# Design review: a minibinder for the SseB protein N-terminal domain-containing protein of Malonomonas rubra

Target sequence: MATKLDEALALGAKDPKAQPLYYDLFLNSLFFIPVIEEKTAENDETKNDVNEDDGSLPLLVQANGNEYLMLFDTIKRLQDWADDSVKYAALPGHAVTEMSLPNLYWALNYGTEHQKMFEPKEIAWLKEIVRQTKDASEEQEKQEEPNQQDTE

Starting binder sequence: SLIGKLIRIFQKYYDKMRKYIKEGDLEKVLEAYEEGIRELERFVKEKNSEELANILSHLARVLEKLYEDRGKN

Predicted complex (target, then binder):
């Protein structure tokens, strides 16, 4: 039941040089996040598809004065924690990182032997990595090439 | 699971409140809100679960915010 993400987490715990591999894998992995449905028309033919109105709120857990966003790398892990009636959104790690409100904690794969808690400082660091990656891509696209040699 | 049952109770009253807001029946919005809070608290108390209480704290704030925003639409 270990996933590639679980294996990378365990390796990074033993060898700090492997931690960049874990975070790269995290940012590019898909996560399932429990949500609360918001429906505009409650008796209309809203299908089982929660994407139609996209008015979903993440389900947060409050503990010891902190708010936790629940992240699961498989649907089964989410359903083991709650059950199969809980709705969810699927987002890549970089999107979760960008959208996360300030001061949230994350609880990844909570209730499994592979769980990891992210503190706000770690999340802020990840947000900066995502931002820097975007900036580097934009700067490379703006690379100048005005030094054409018309000479002969 | 107990978390799933808690969320289903919440969803019932959340949907009721939205319906009554749409109808403009603010007295029934308040009644649904108060009943929703009572039912959620009763379920958590009966199960005596700290995890359920932590989730209840969030769900209760979601209902409260819906009530506070009841006249914005």
């Amino acid at each position: 039941m270990a996933t590639k993400l679980d294996e990378a987490l365990a390796l990074g715990a033993k060898d700090p040089k492997a931690q960049p591999l874990y975070y790269d894998l995290f940012l590019n992995s898909l996560f399932f996040i429990p949500v609360i449905e918001e429906k505009t028309a409650e008796n209309d033919e809203t299908k089982n598809d929660v994407n139609e109105d996209d008015g979903s709120l993440p389900l947060l857990v409050q503990a010891n004065g902190n708010e936790y966003l629940m992240l699961f790398d498989t649907i089964k892990r989410l359903q083991d924690w709650a059950d199969d009636s809980v709705k969810y959104a699927a987002l890549p790690g970089h999107a979760v990182t960008e959208m996360s409100l300030p001061n949230l904690y994350w609880a990844l794969n909570y209730g499994t032997e592979h769980q990891k808690m992210f503190e706000p400082k770690e999340i802020a660091w990840l947000k900066e990595i995502v931002r820097q990656t975007k900036d580097a891509s934009e700067e490379q696209e703006k690379q100048e090439e005005p030094n054409q040699q018309d000479t002969e | 699971s107990l978390i799933g049952k808690l969320i289903r109770i919440f969803q019932k009253y959340y949907d009721k409140m939205r319906k009554y807001i749409k109808e403009g029946d603010l007295e029934k919005v308040l009644e649904a809100y108060e009943e929703g809070i009572r039912e959620l608290e009763r379920f958590v108390k009966e199960k005596n679960s700290e995890e359920l209480a932590n989730i209840l704290s969030h769900l209760a704030r979601v209902l409260e915010k819906l009530y506070e925003d009841r006249g914005k639409n």

All structures and binding outcomes here are computed predictions, not measurements.

## 1. R8Y

Should R8Y be made in the starting binder, which is the first template, recognition of the target is predicted to deteriorate. Binder Arg8, on helix 1, forms a salt bridge with target Asp83 and a hydrogen bond to target Ser85. The mutant cannot be placed reliably on the target, plausibly because tyrosine has no charge to offer the aspartate. The template keeps Arg8.

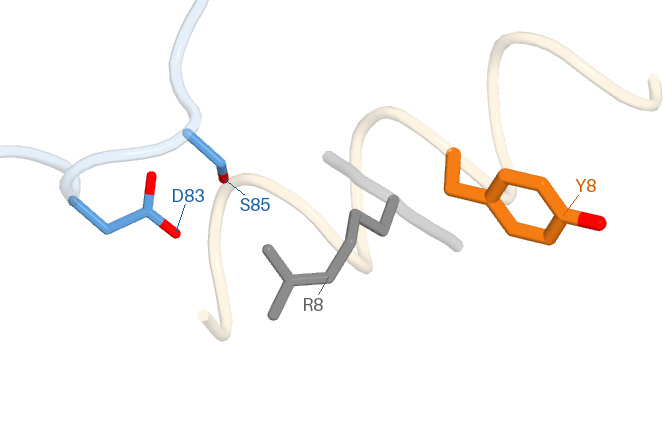
R8Y beside target Asp83 and Ser85, with the old side chain gray, the new one orange and target residues blue. Dashes in these pictures mark polar contacts in a single prediction; a bond that most other predictions lack is treated as absent in the text.

## 2. S57P

The swap under review is S57P: predicted binding improves. Proline rests against target Gln62 as serine did. Elsewhere, binder Arg18 gains packing with target Thr40, while binder His58 loses a hydrogen bond to the backbone of target Pro58. Proline usually strains a helix and may adjust helix 3 usefully here, but the contacts offer no clear explanation. This mutant becomes the template.

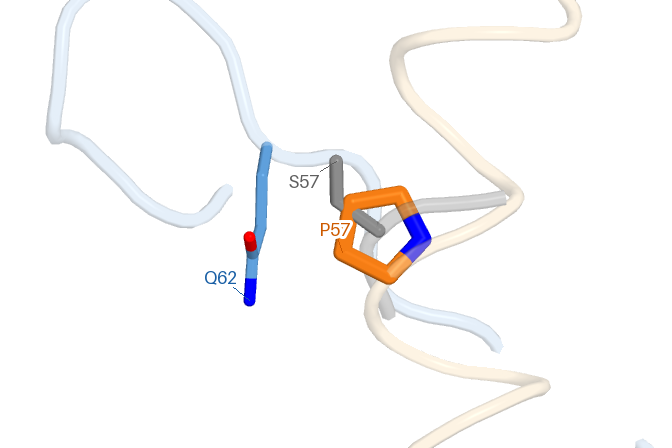
S57P beside target Gln62.

## 3. R8Y + R61M

In terms of predicted binding, R8Y + R61M makes the binder far inferior to the template. The swaps remove salt bridges on both contacting helices, from binder Arg8 to target Asp83 and from binder Arg61 to target Glu67, and no dependable complex emerges. Lost charge pairing is the likely cause, and both arginines stay.

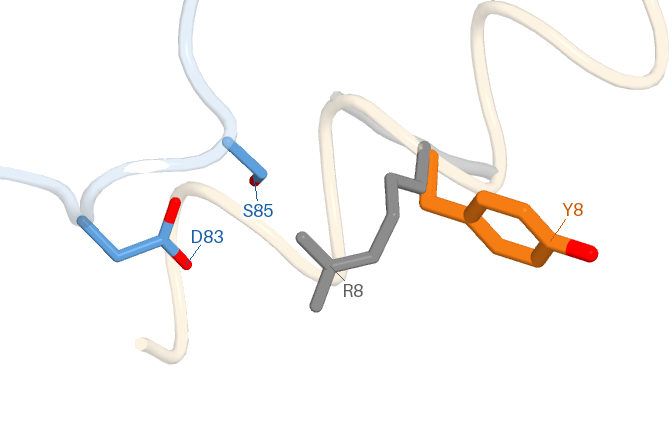
R8Y, overlaid on the template's pose, near target Asp83 and Ser85.

## 4. S1K + F10H + I55D

Predicted affinity for the S1K + F10H + I55D mutant goes down sharply. In the template, N-terminal Ser1 hydrogen bonds to target Ala82 and Asp83, Phe10 lies against target Ile36, and Ile55 against target Trp81. The mutant has no settled position and is dropped. Burying aspartate beside tryptophan is probably costly, though the long lysine or the more polar histidine could also contribute.

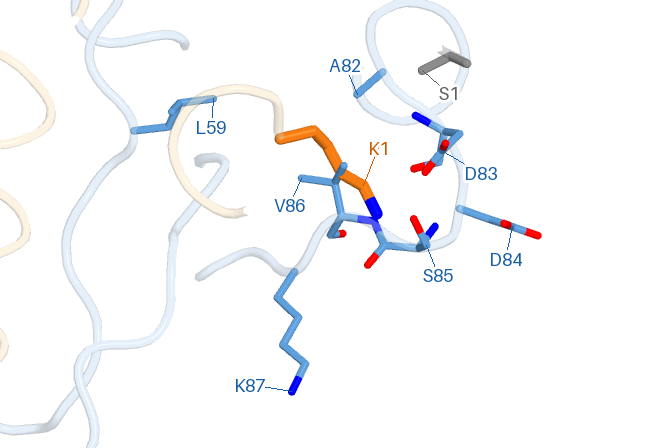
S1K, overlaid on the template's pose, with target residues including Ala82, Asp83 and Ser85.

## 5. F10L + P57L

Should F10L + P57L be made, recognition is expected to deteriorate. The leucines keep their predecessors' partners, target Ile36 and Gln62 respectively. Among the surrounding shifts, binder Ile7 moves from target Val86 to target Leu59, binder Ile55 reaches target Val61, and binder Arg18 leaves target Thr40. Side-chain shape may therefore matter beyond hydrophobicity at one or both positions. The template is unchanged.

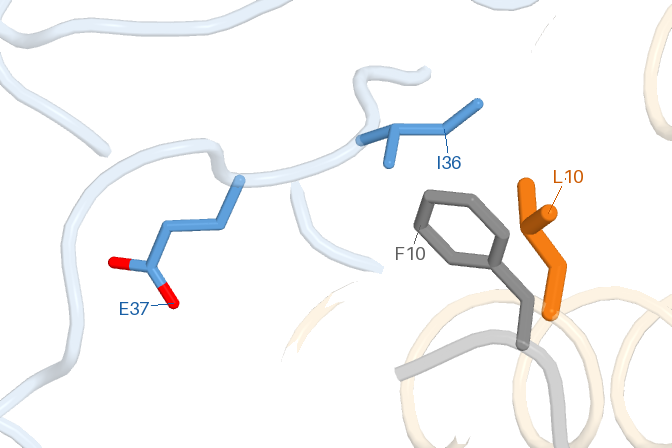
F10L beside target Ile36 and Glu37.

## 6. I3P + K5R + K65R

It is I3P + K5R + K65R whose consequences are considered here: modelled binding improves. Binder Ile3 touches target Trp81 and Ala82, whereas Pro3 keeps only the tryptophan. Binder position 5 still just grazes target Asp83, and position 65 loses its faint contact with target Glu38.

More happens nearby. Binder Gly4 gains a backbone-to-backbone hydrogen bond with target Ala82, and binder Arg8 settles against target Ser85. Binder Ser1 gains a hydrogen bond to the backbone of target Trp81 while giving up bonds to target Ala82 and Asp83, and binder Arg18 leaves target Thr40. Proline suits the first turn of a helix and may seat this end better, although no swap is isolated. All three enter the template.

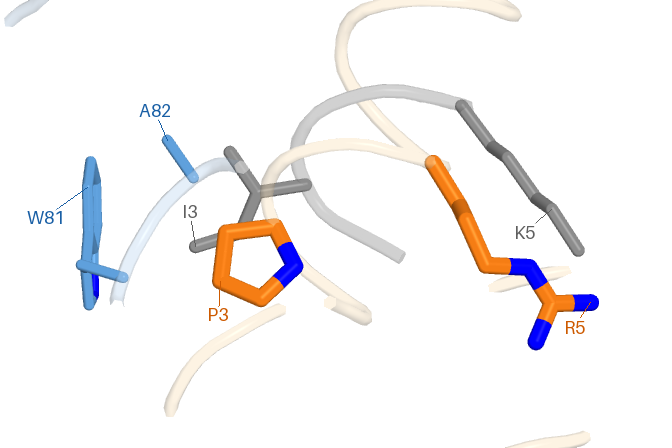
I3P and K5R with target Trp81 and Ala82.

## 7. F10Y + I55T

For binding the target, F10Y + I55T is predicted to leave the binder far inferior to the template. Binder Phe10 covers target Ile36, and binder Ile55 fits against target Val61 and Trp81. Each swap brings a hydroxyl into a nonpolar contact, and threonine also offers less packing surface and favors helices less. The mutant cannot be positioned with confidence and is set aside; this pair alone does not show which swap is responsible.

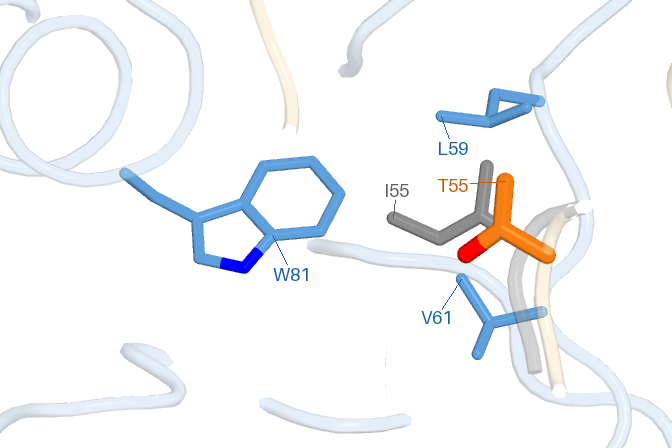
I55T, overlaid on the template's pose, among target Leu59, Val61 and Trp81.

## 8. R8A + H58V

Predicted affinity for the R8A + H58V mutant falls steeply. Binder His58 lies across target Leu57, Leu59 and Leu60 and hydrogen bonds to the backbone of the last. Valine has neither that reach nor a polar group, while alanine at position 8 forfeits the salt bridge to target Asp83. Either loss could explain why no reliable complex appears. Neither swap is kept.

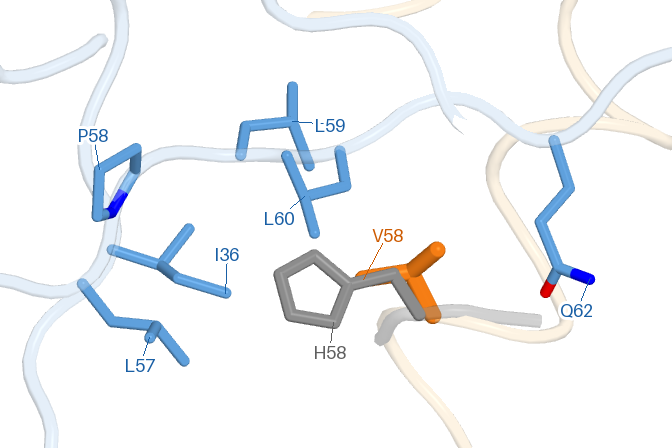
H58V, overlaid on the template's pose, with target residues including Leu57, Leu59 and Leu60.

## 9. S1N + K22V

Should S1N + K22V be made, recognition is predicted to deteriorate greatly. Binder Ser1 hydrogen bonds to the target backbone at Trp81 and Asp83, whereas binder Lys22 has no lasting partner. The mutant's placement is uncertain. Asparagine may fit the serine's niche poorly, but valine could also destabilize helix 1. The template stands.

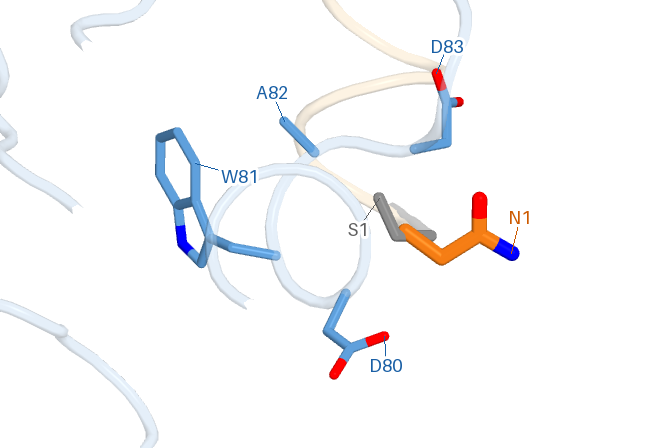
S1N, overlaid on the template's pose, beside target Asp80, Trp81, Ala82 and Asp83.

## 10. I7Y + R8K + I55V

The swaps at issue are I7Y + R8K + I55V: computed binding worsens severely. Binder Ile7 meets target Val86, binder Arg8 engages target Asp83 and Ser85, and binder Ile55 meets target Val61 and Trp81. Tyrosine adds bulk, lysine keeps the charge without arginine's broad hydrogen-bonding head, and valine shortens the reach. Any of these might account for the lack of a convincing fit, and all are discarded.

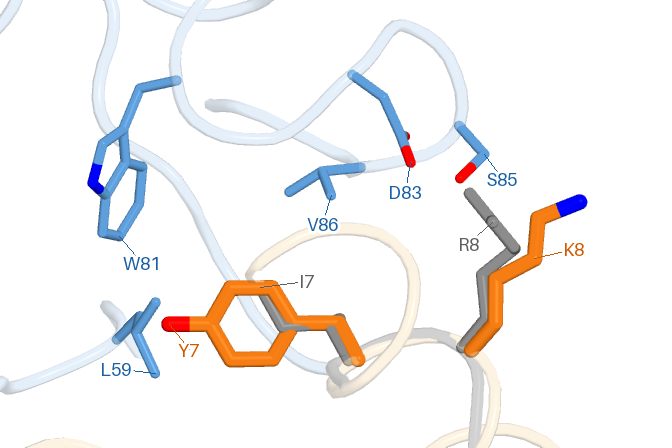
I7Y and R8K, overlaid on the template's pose, with target residues including Asp83, Ser85 and Val86.

## 11. R5E + I7V + D69S

In terms of expected binding, R5E + I7V + D69S puts the binder far below the template. Binder Arg5 only brushes target Asp83, but glutamate there could repel it. Valine may thin the contact of binder Ile7 with target Val86, while binder Asp69 has no consistent contact to lose. Without a trustworthy structure of the complex, these readings remain tentative. The template is retained.

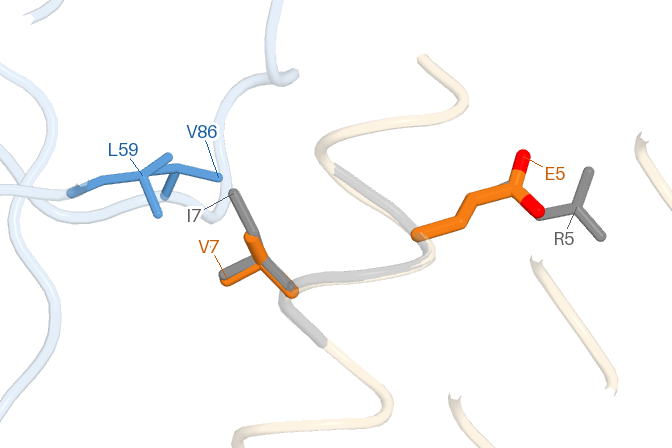
I7V and R5E, overlaid on the template's pose, with target Leu59 and Val86.

## 12. S1D + R18I + R61Y

Predicted affinity for the S1D + R18I + R61Y mutant drops a long way. In the template, Arg18 pairs with target Asp44, Arg61 pairs with target Glu67, and Ser1 bonds to the target backbone at Trp81 and Asp83. Every swap makes the binder more negative near acidic target residues, which may be why it finds no definite position. None is carried forward.

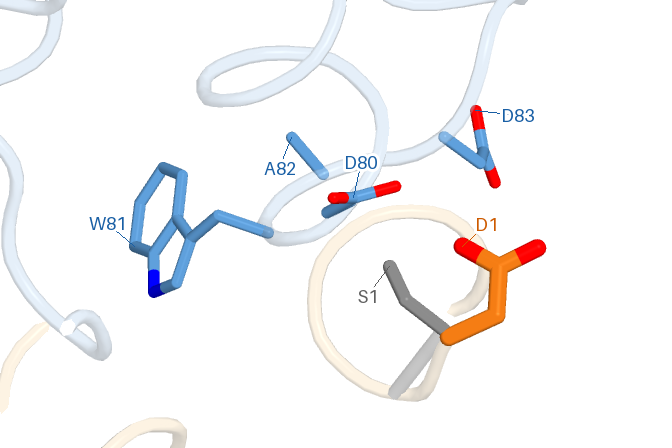
S1D, overlaid on the template's pose, beside target Asp80, Trp81, Ala82 and Asp83.

## 13. F10Y + Y14L

Should F10Y + Y14L be made, recognition is predicted to improve. Binder Tyr10 preserves the ring's packing against target Ile36 and adds a hydrogen bond to that residue's backbone. Binder Tyr14 leans on target Glu37, whereas Leu14 only skims target Ile36.

The new bond is an attractive explanation, though the smaller leucine may help by making room. Since F10Y also appears in mutant 7, the loss there probably reflects I55T, or a need for Leu14 alongside Tyr10. Both F10Y and Y14L join the template.

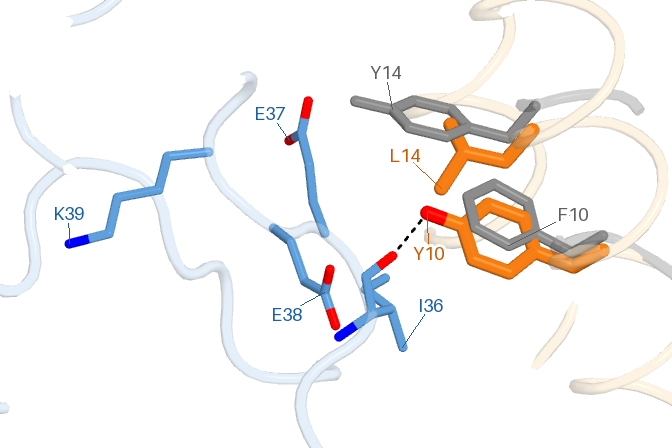
F10Y and Y14L beside target Ile36, Glu37, Glu38 and Lys39.

## 14. R8K + N54Y + P57S

It is R8K + N54Y + P57S that is assessed here: predicted binding becomes much worse. Binder Asn54 nestles against target Gln62 and Ala63, sharing a backbone-to-backbone hydrogen bond with the former, and tyrosine may be too large for so close an approach. The mutant also undoes the favorable S57P and alters the partner of target Asp83. It yields no credible complex, so the template stays.

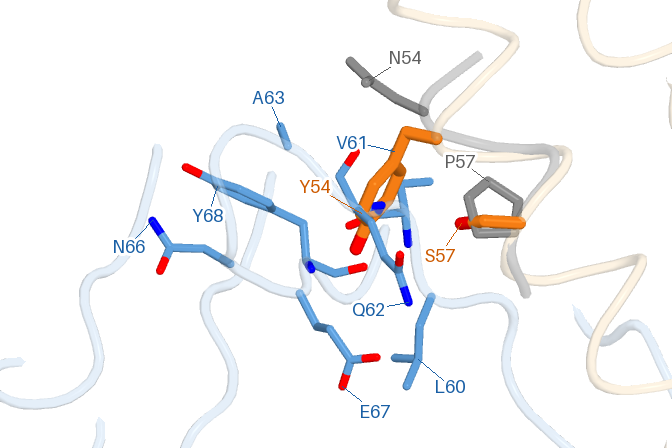
N54Y and P57S, overlaid on the template's pose, with target residues including Val61, Gln62 and Ala63.

## 15. L59F

As far as predicted binding goes, L59F makes the binder far inferior to the template. Binder Leu59, on helix 3, contacts target Ile36, as does binder Tyr10 from helix 1. This swap alone leaves the binder without an assured placement. Phenylalanine is also hydrophobic, so its larger, rigid ring probably crowds the interface or the binder's own core. The template keeps Leu59.

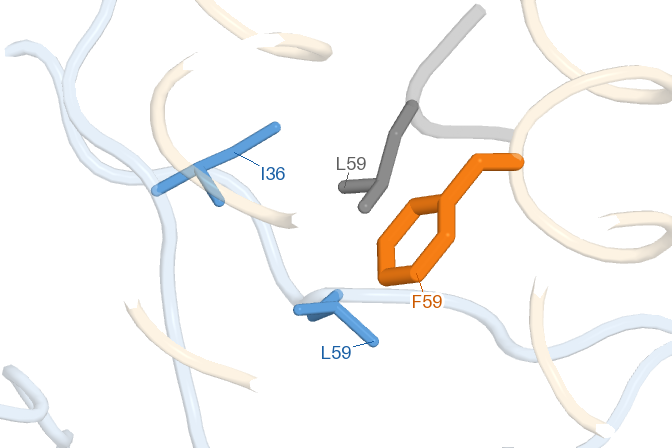
Binder L59F beside target Ile36 and the target's own Leu59.

## 16. L14F + E51Q

Predicted affinity for the L14F + E51Q mutant goes down. Binder Phe14 trades leucine's glancing contact with target Ile36 for packing against target Glu37, and binder Gln51 retains glutamate's hydrogen bond to target Trp81. However, binder Arg18 loses its salt bridge to target Glu37, and binder Gly4 its backbone bond to target Ala82. The added packing seems not to repay those losses, and neither swap is adopted.

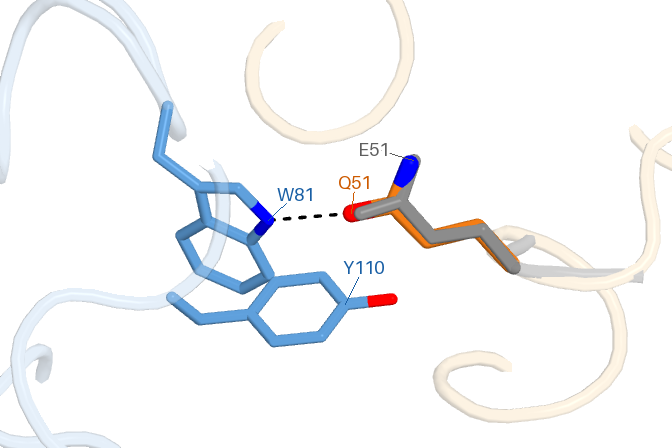
E51Q beside target Trp81 and Tyr110.

## 17. Q11V

Should Q11V be made, recognition is expected to deteriorate severely. Binder Gln11 makes only marginal contact with target Lys87, yet the mutant has no well-defined position on the target. The contacts do not explain this. A beta-branched residue in the middle of helix 1 might disturb its shape next to binder Tyr10. The template keeps Gln11.

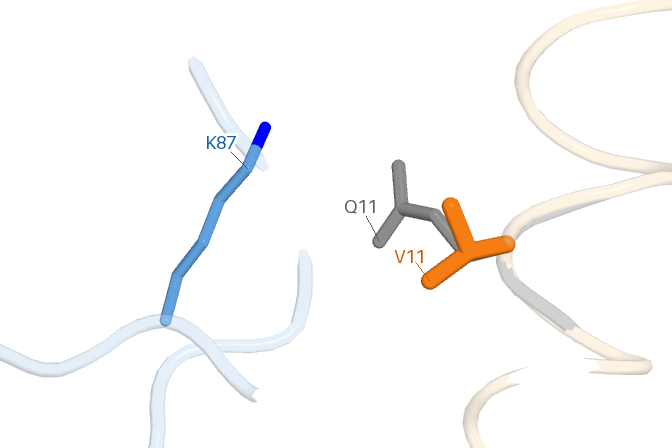
Q11V, overlaid on the template's pose, near target Lys87.

## 18. R18F + E51I + R61K

The swaps examined here are R18F + E51I + R61K: modelled binding worsens greatly. Binder Arg18 pairs with target Glu37 and bonds to the backbone of target Glu38, while binder Glu51 bonds to target Trp81. Their nonpolar replacements can supply none of this, and the shorter Lys61 may reach target Glu67 less well than arginine. No reliable arrangement is found, and the template is unchanged.

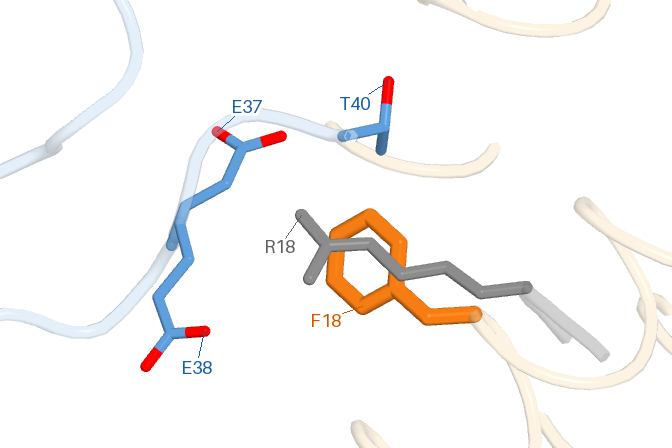
R18F, overlaid on the template's pose, near target Glu37, Glu38 and Thr40.

## The resulting design

The best design is mutant 13, which carries I3P + K5R + F10Y + Y14L + S57P + K65R and is predicted to bind far better than the start, with a confidently modelled interface.

Final sequence: SLPGRLIRIYQKYLDKMRKYIKEGDLEKVLEAYEEGIRELERFVKEKNSEELANILPHLARVLERLYEDRGKN

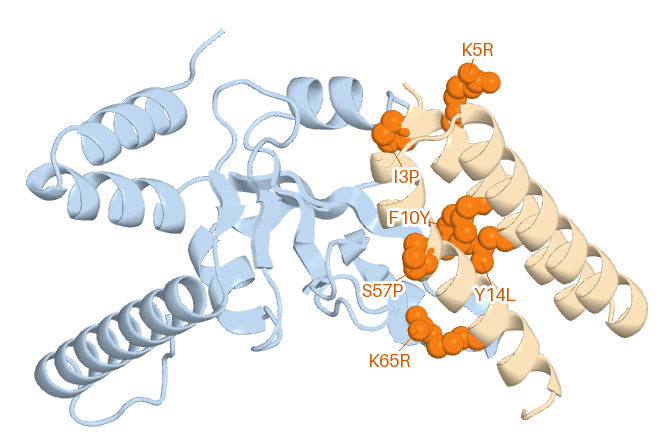
The whole final complex, with the target pale blue, the binder pale orange and side chains that differ from the start as orange spheres.

## What this target wants from a binder

The predictions favor a closely fitted hydrophobic center. Target Ile36 is surrounded by binder Tyr10, His58, Leu59 and Val62, with the tyrosine and histidine combining ring packing and hydrogen bonds to the target backbone. Binder Ile55 covers target Leu59, Val61 and Trp81, and binder Ile7 covers target Val86. Tyr10 is favored in the company of Leu14.

Compact residues are favored where the chains approach closely: binder Ser1, Pro3 and Gly4 by target Trp81 and Ala82, and binder Asn54 and Pro57 by target Gln62. Of the retained swaps, only S57P shows its benefit in isolation. Around the edge, the predictions favor binder Arg8, Arg18 and Arg61 facing target Asp83, Glu37 and Glu67 respectively, plus a hydrogen-bond acceptor at binder position 51 for target Trp81.

The clearest swaps to avoid are R8Y, L59F and Q11V, each predicted to weaken binding by itself. Combined swaps also argue, less directly, against replacing binder Ser1 or His58, resizing binder Ile7, putting a smaller or polar residue at position 55, or exchanging the salt-bridging arginines, even for lysine at positions 8 and 61.